# Side-chain swaps in a nanobody against a bacterial DUF503 protein

The target is a bacterial DUF503 domain-containing protein.

Target sequence: MVVGLITWELHLEGCRSLKDKRHVLKSLKDRLHNRFNVSAAETAHQDLWQRAELTACVVSNERGHAENVLREADRLVDGAAGARIVDTSTSFL

Starting nanobody, numbered sequentially rather than by an antibody scheme: DVQLVESGGGLVQPGGSLRLSCAASGFTDSIYIEGWFRQAPGKEREFIGAILVRAGMTFYAVSEKGRFTISRDNSKNTLYLQMNSLRPEDTAVYYCAAVTMDRRIKRLHPYWGQGTLVTVSS

Predicted complex (target, then binder):
Amino acid sequence: MVVGLITWELHLEGCRSLKDKRHVLKSLKDRLHNRFNVSAAETAHQDLWQRAELTACVVSNERGHAENVLREADRLVDGAAGARIVDTSTSFL
Amino acid sequence: DVQLVESGGGLVQPGGSLRLSCAASGFTDSIYIEGWFRQAPGKEREFIGAILVRAGMTFYAVSEKGRFTISRDNSKNTLYLQMNSLRPEDTAVYYCAAVTMDRRIKRLHPYWGQGTLVTVSS
């Protein structure tokens, strides 16, 4: 059993309010939950309109599967409108 | 320095309850995720559940049957595992684990406790 964790540092160029930011992040979190059955939440920069740190986690019996899910989650976030990845980090338990 | 210390383990009868604690100390950055694992003799380590600390969102292994509840006291930097309706097959070493962000290098870092033994037996 492993828990895989990925965090994205995001730049949100089009956001003009915290409401705009919540909309972008909700879309990302919903898509991640729907496609990969992962849990996601904002972990930093809650008071900034154009920055976010989004963190997702996955539970799997196998390290390889967890790595695959995190890689696919990264591709989803990289391709999303309204957010640009500035940095990414992963860890496993 | 950085430590996760489990406590509350011991001998308990079937049907009983036990509350485990995991005290975190020495962390300079916030903990992102903190959770419980267990390992029974001769078996692989098994995930129980975890909390995304800032969101307050808990989640559990699919196999979890609702007998275990995770909570966290953020003011004490302590994670809890409430275990109810204990069975002999719950006998295991229970581990606390956490992931933080090392802000200097912007990388996630995992930490593990030493474990606390729970024995469920008549």

All structures and effects on binding here are computed from a predicted interface, not measured.

(1) The first variant combines I33Y and L108K, and predicted binding is much weaker. In the starting design, CDR1's Ile33 rests on target Leu5 and Cys57, while CDR3's Leu108 spans the target strands at Leu5–Thr7 and Ser89–Ser91. The variant cannot be placed reliably on the target. Burying a lysine's charge is a plausible cause, but the tyrosine may contribute too. The start remains the working design.

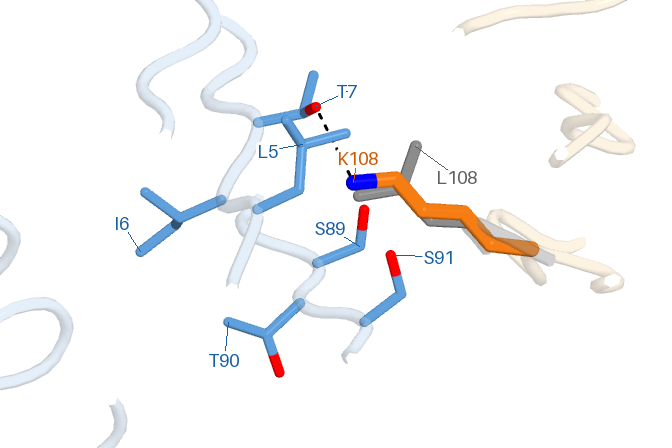
L108K beside target Leu5, Thr7 and Ser91, with the old side chain gray, the new one orange and target residues blue. These views use one predicted model apiece and draw its polar contacts as dashes; the text counts only contacts that most of the models share.

(2) R107K is predicted to be neutral. CDR3's Arg107 forms a salt bridge with target Asp87, whereas lysine only grazes Ser89, and binder Leu52 also leaves target Ser39. The salt bridge apparently adds little, and the swap is not kept.

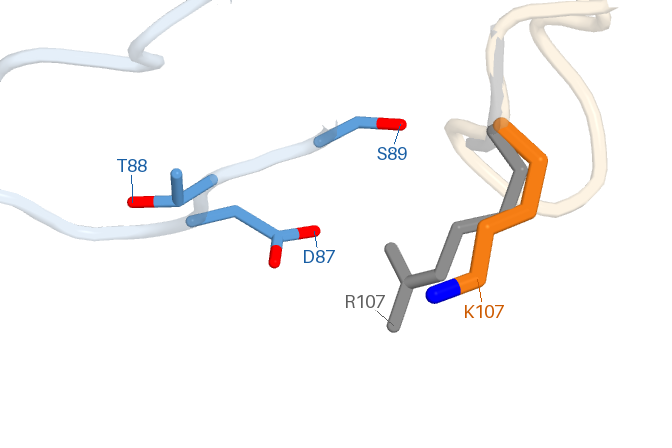
R107K near target Asp87, Thr88 and Ser89.

(3) P110D is expected to reduce affinity sharply. Pro110 in CDR3 skims target Ser91–Leu93. Aspartate presses against Leu93, which loses its contact with binder Ala97. A carboxylate is a poor partner for leucine, and proline's rigidity may also help shape the loop, so Pro110 stays.

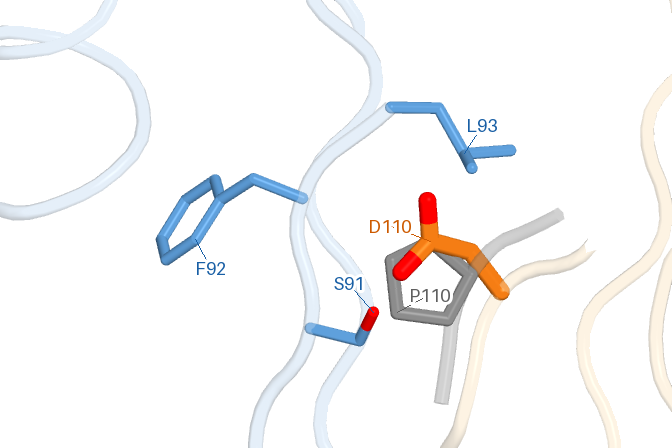
P110D beside target Ser91, Phe92 and Leu93.

(4) L108V is predicted to destabilize the complex greatly. Of the leucine's broad footprint on the target, valine keeps only Ser91, and the backbone hydrogen bond to Ser89 disappears. Binder Tyr32 and Ile33 lose target Glu53 and Cys57, respectively, although binder Lys106 gains Asp87. Valine is probably too short to bridge the strands, and leucine is retained.

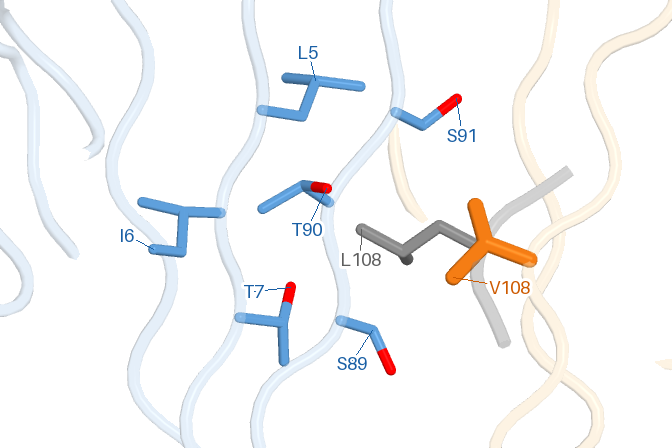
L108V with target Leu5–Thr7 and Ser89–Ser91.

(5) With A55L and K106F together, predicted binding is much stronger. In CDR2, Leu55 settles on target Ala41, which alanine hardly reached. In CDR3, Lys106 only brushed target Asp87 and Ser89, but phenylalanine lies across Thr7–Glu9, Glu53 and Asp87–Ser89. The Arg107 salt bridge goes, as do the contacts of binder Ile33 with Cys57 and binder Leu52 with Ser39. The ring's broad coverage may explain the gain, though neither swap is tested alone. Both enter the working design.

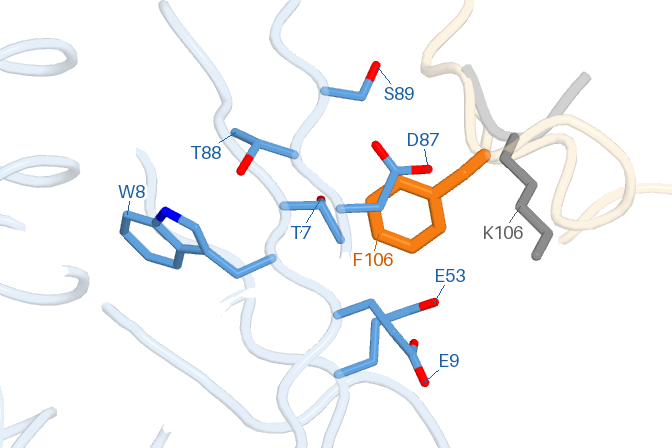
K106F with target Thr7–Glu9, Glu53 and Asp87–Ser89.

(6) The pair A98I and M101Y, both in CDR3, is computed to be unfavorable. Residue 98 stays at the fringe of target Leu93. Tyr101 keeps methionine's contact with target Thr7, adds Glu53 and hydrogen-bonds to Glu9. However, binder Phe106, Ile33 and Phe59 lose target Thr7, Leu5 and Val59, respectively. The added bulk may unsettle existing packing, and neither swap is kept.

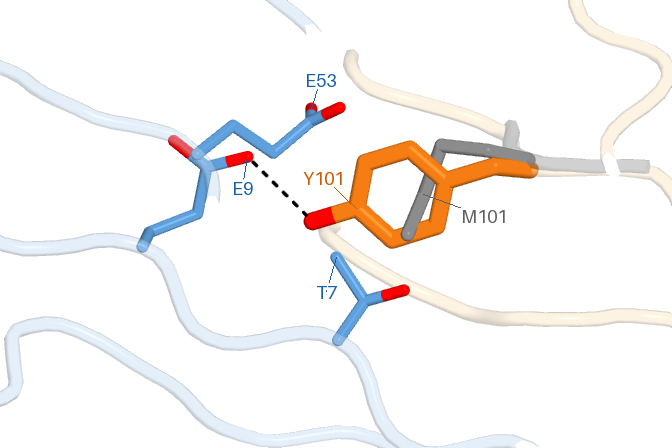
M101Y near target Thr7, Glu9 and Glu53.

(7) V99F is predicted to be strongly deleterious. CDR3's Val99 fits against target Leu5 and Leu93, while phenylalanine holds only Leu93. Binder Leu108 loses target Thr7, although binder Phe106 gains a backbone hydrogen bond to Ser89. The ring seems too large for this hydrophobic spot, so valine stays.

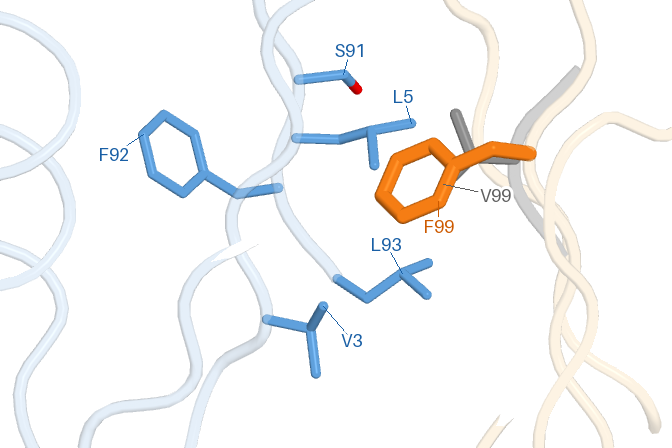
V99F among target Val3, Leu5 and Ser91–Leu93.

(8) Combining F106Y with P110L makes predicted binding far weaker. Tyr106 hydrogen-bonds to the backbone of target Glu9 but gives up Trp8 and Glu53. Leu110 moves onto target Leu93 and binder Ala97 loses it, just as with Asp110, while contacts around CDR2 also shuffle. That echo casts suspicion on replacing the proline, but the effects cannot be separated. Both swaps are dropped.

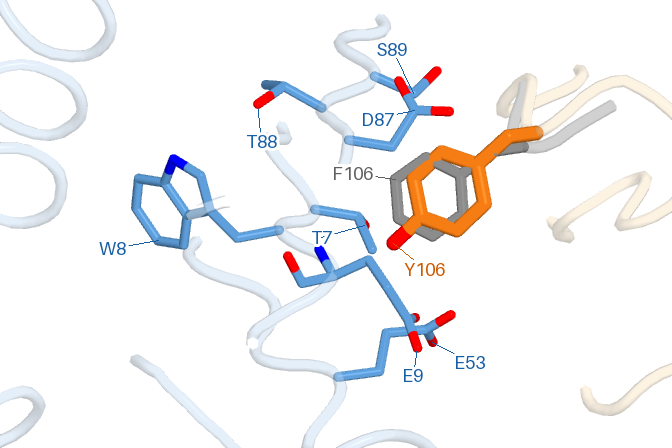
F106Y with target Thr7–Glu9, Glu53 and Asp87–Ser89.

(9) Y32I is expected to enhance affinity. Tyr32 in CDR1 touches target Thr43 and Glu53, hydrogen-bonding to the latter, and isoleucine keeps only Thr43. Binder Arg54 gains target Gln46, while binder Leu52 and Phe106 lose Cys57 and Glu53, respectively. These contacts do not readily explain the improvement. Ile32 joins the working design.

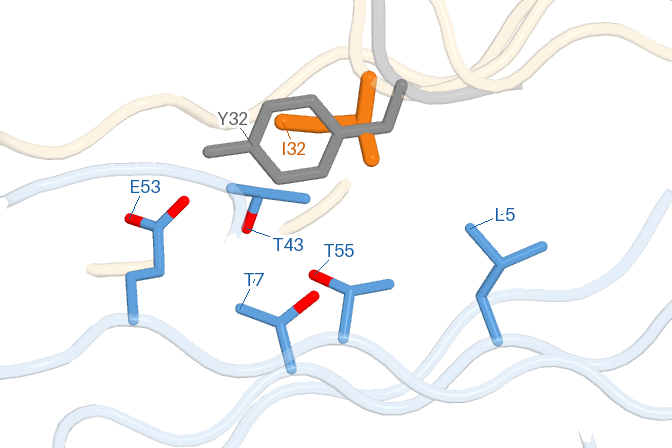
Y32I near target Thr43, Glu53 and Thr55.

(10) R107K, on this newer background, leaves predicted binding essentially unchanged. Arg107 no longer has a salt bridge to lose, and either side chain merely brushes target Ser89. Arginine stays.

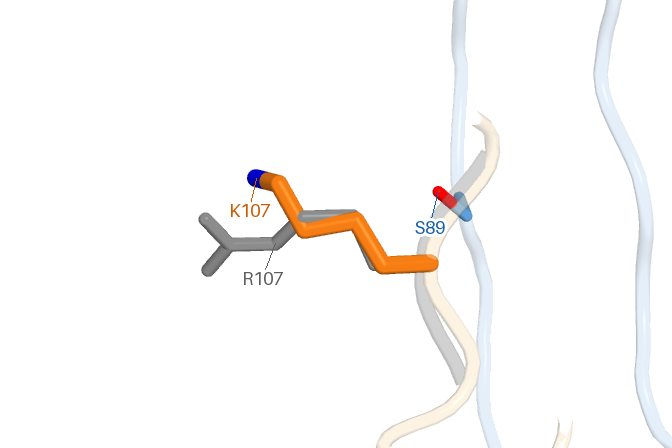
R107K beside target Ser89.

(11) R107L is computed to be neutral as well. Leucine makes the same glancing contact with target Ser89, suggesting that even the positive charge is dispensable here. The working design is unchanged.

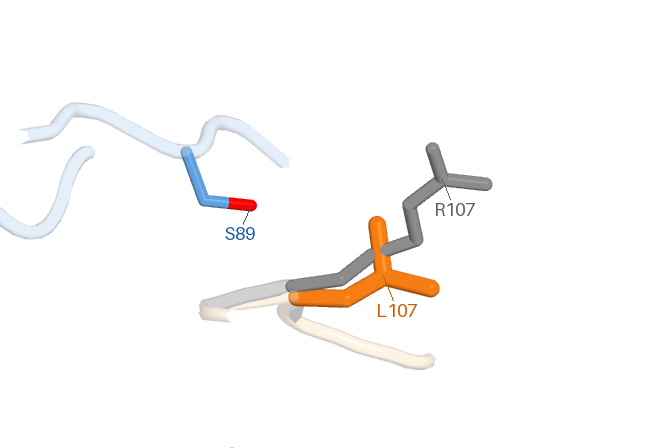
R107L beside target Ser89.

(12) I33L has little effect on expected affinity. Both isomers lean on target Leu5, so this CDR1 site seems to accept either branching pattern in an aliphatic side chain of this size. Ile33 is retained.

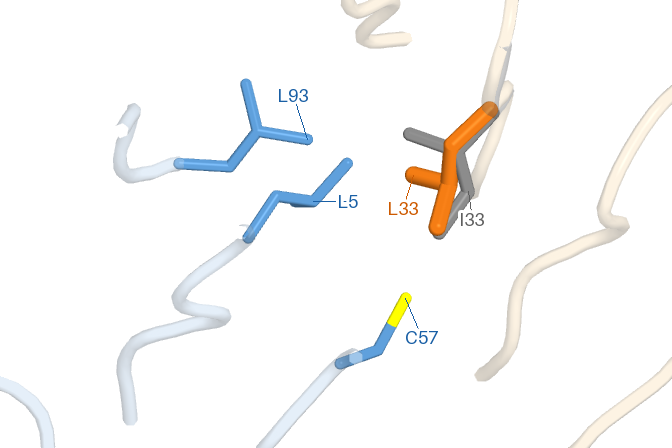
I33L near target Leu5, Cys57 and Leu93.

(13) With L55Y, predicted binding is about the same. Tyrosine covers target Ala41 as leucine does, and its ring and hydroxyl find no further partner. Leu55 stays.

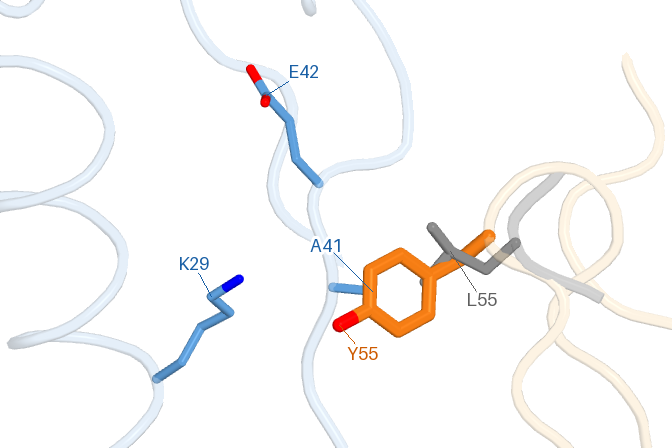
L55Y near target Lys29, Ala41 and Glu42.

(14) F59Y and F106H together are predicted to destabilize the complex severely. In CDR2, Tyr59 keeps target Cys57 and adds Ser39. His106 hydrogen-bonds to the target backbone at Thr7 and Asp87 but no longer covers Trp8 or Ser89. A smaller, more polar ring may be a poor substitute for phenylalanine, though Tyr59 could share the blame. Neither is carried forward.

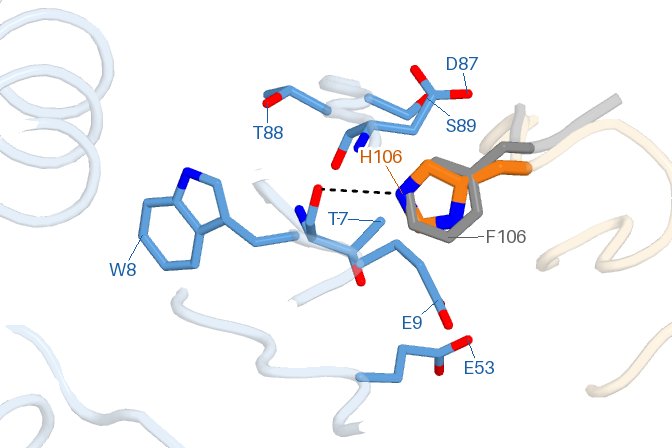
F106H with target Thr7–Glu9, Glu53 and Asp87–Ser89.

(15) F59M is predicted to be neutral. Methionine sits on target Cys57 much as phenylalanine does, so hydrophobic contact seems sufficient here without a ring. The working design keeps Phe59.

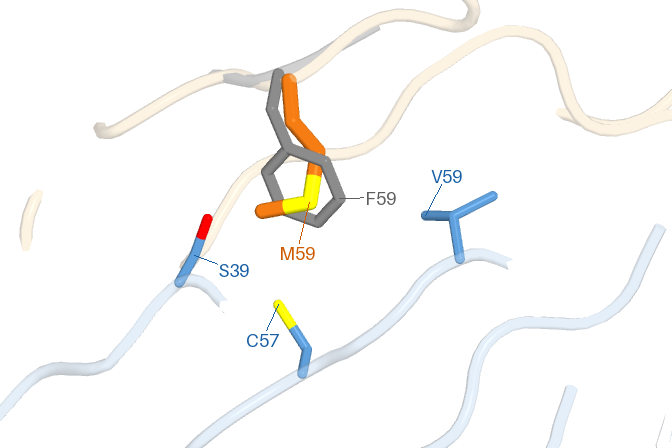
F59M near target Ser39, Cys57 and Val59.

(16) A97M is expected to reduce affinity. At the base of CDR3, both side chains meet target Leu93, and in the variant binder Pro110 closes in on it too. No lost contact accounts for the result, but methionine may crowd a leucine already surrounded by binder Phe37, Val99 and Trp112. Alanine stays.

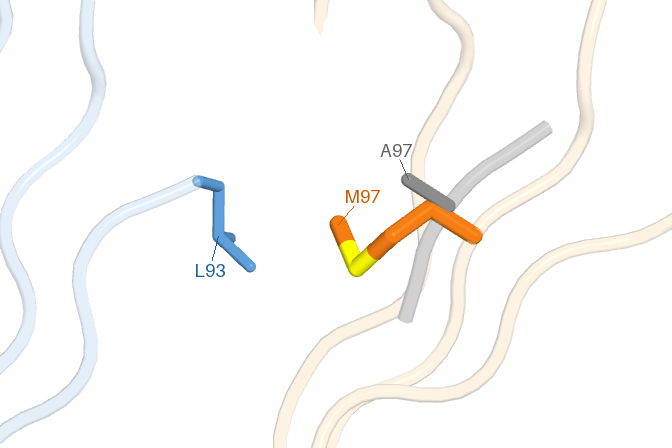
A97M beside target Leu93.

(17) L52F is computed to be favorable. CDR2's Leu52 scarcely reaches target Ala41, whereas phenylalanine spreads over Ser39–Ala41, Thr43, Thr55 and Cys57. Binder Ile33 regains Cys57 and binder Phe59 picks up Ser39, although binder Leu55 loses Ala41. These small target side chains probably leave a shallow surface that a flat ring fills better than leucine can. Phe52 enters the working design.

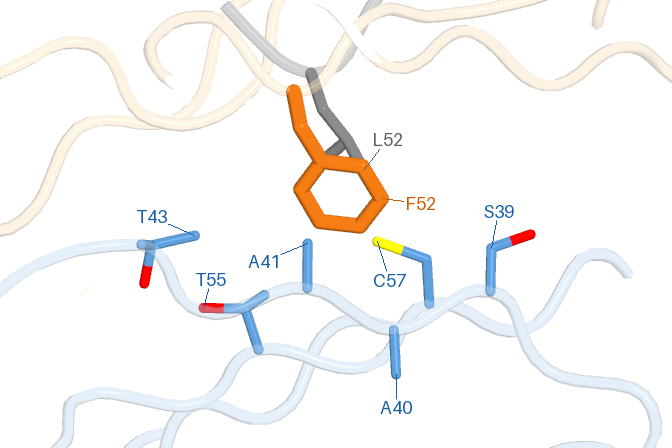
L52F with target Ser39–Ala41, Thr43, Thr55 and Cys57.

(18) M57E makes no appreciable difference to predicted binding. Either side chain at this CDR2 position lies at the margin of target Ala40 and Ala41, where a charge can presumably stay solvated. Binder Ile33 and Phe52 lose target Cys57 and Thr43, respectively, at no evident cost. The swap is not kept.

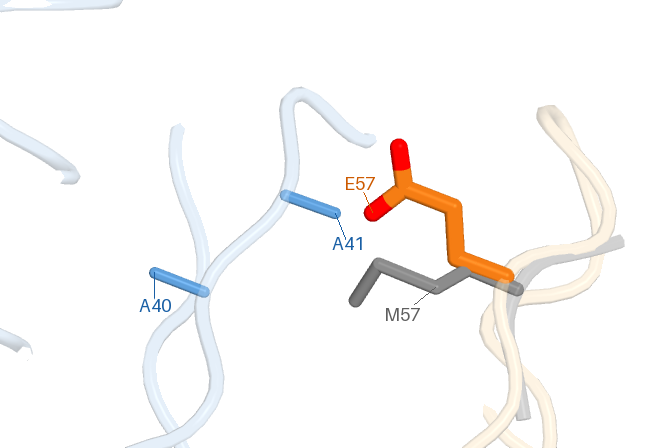
M57E beside target Ala40 and Ala41.

The best design overall is variant 17, which carries Y32I, L52F, A55L and K106F. Its interface is modelled with confidence, and its predicted binding is much stronger than that of the start.

Final sequence: DVQLVESGGGLVQPGGSLRLSCAASGFTDSIIIEGWFRQAPGKEREFIGAIFVRLGMTFYAVSEKGRFTISRDNSKNTLYLQMNSLRPEDTAVYYCAAVTMDRRIFRLHPYWGQGTLVTVSS

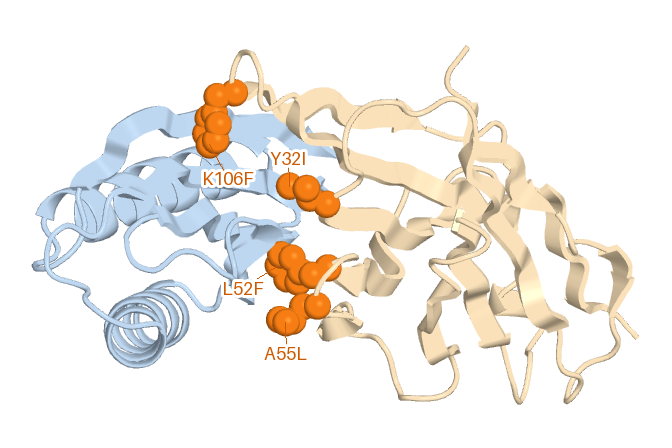
The final complex, with the target pale blue, the binder pale orange and side chains that differ from the start as orange spheres.

The predictions favor a binder that covers this target's strands with well-fitted hydrophobic side chains. In CDR3, that means leucine at 108, long enough to bridge target Leu5 and Ser91, and probably phenylalanine at 106 across Thr7–Glu9 and Asp87–Ser89, although that position is only ever changed alongside another. In CDR2, they favor phenylalanine at 52 over the small residues around target Ala41. In CDR1, they prefer isoleucine to tyrosine at 32 and accept isoleucine or leucine at 33. Around target Leu93, compact Ala97 and Val99, together with Pro110, complement the framework's Phe37 and Trp112. Binder positions 55, 57, 59 and 107 tolerate the single swaps tried.

The predictions disfavor enlarging 97 or 99, shortening 108 and replacing Pro110. Paired swaps also argue, less firmly, against a charge at 108 or a more polar ring at 106. Trading packing for new hydrogen bonds brings no predicted gain in these variants.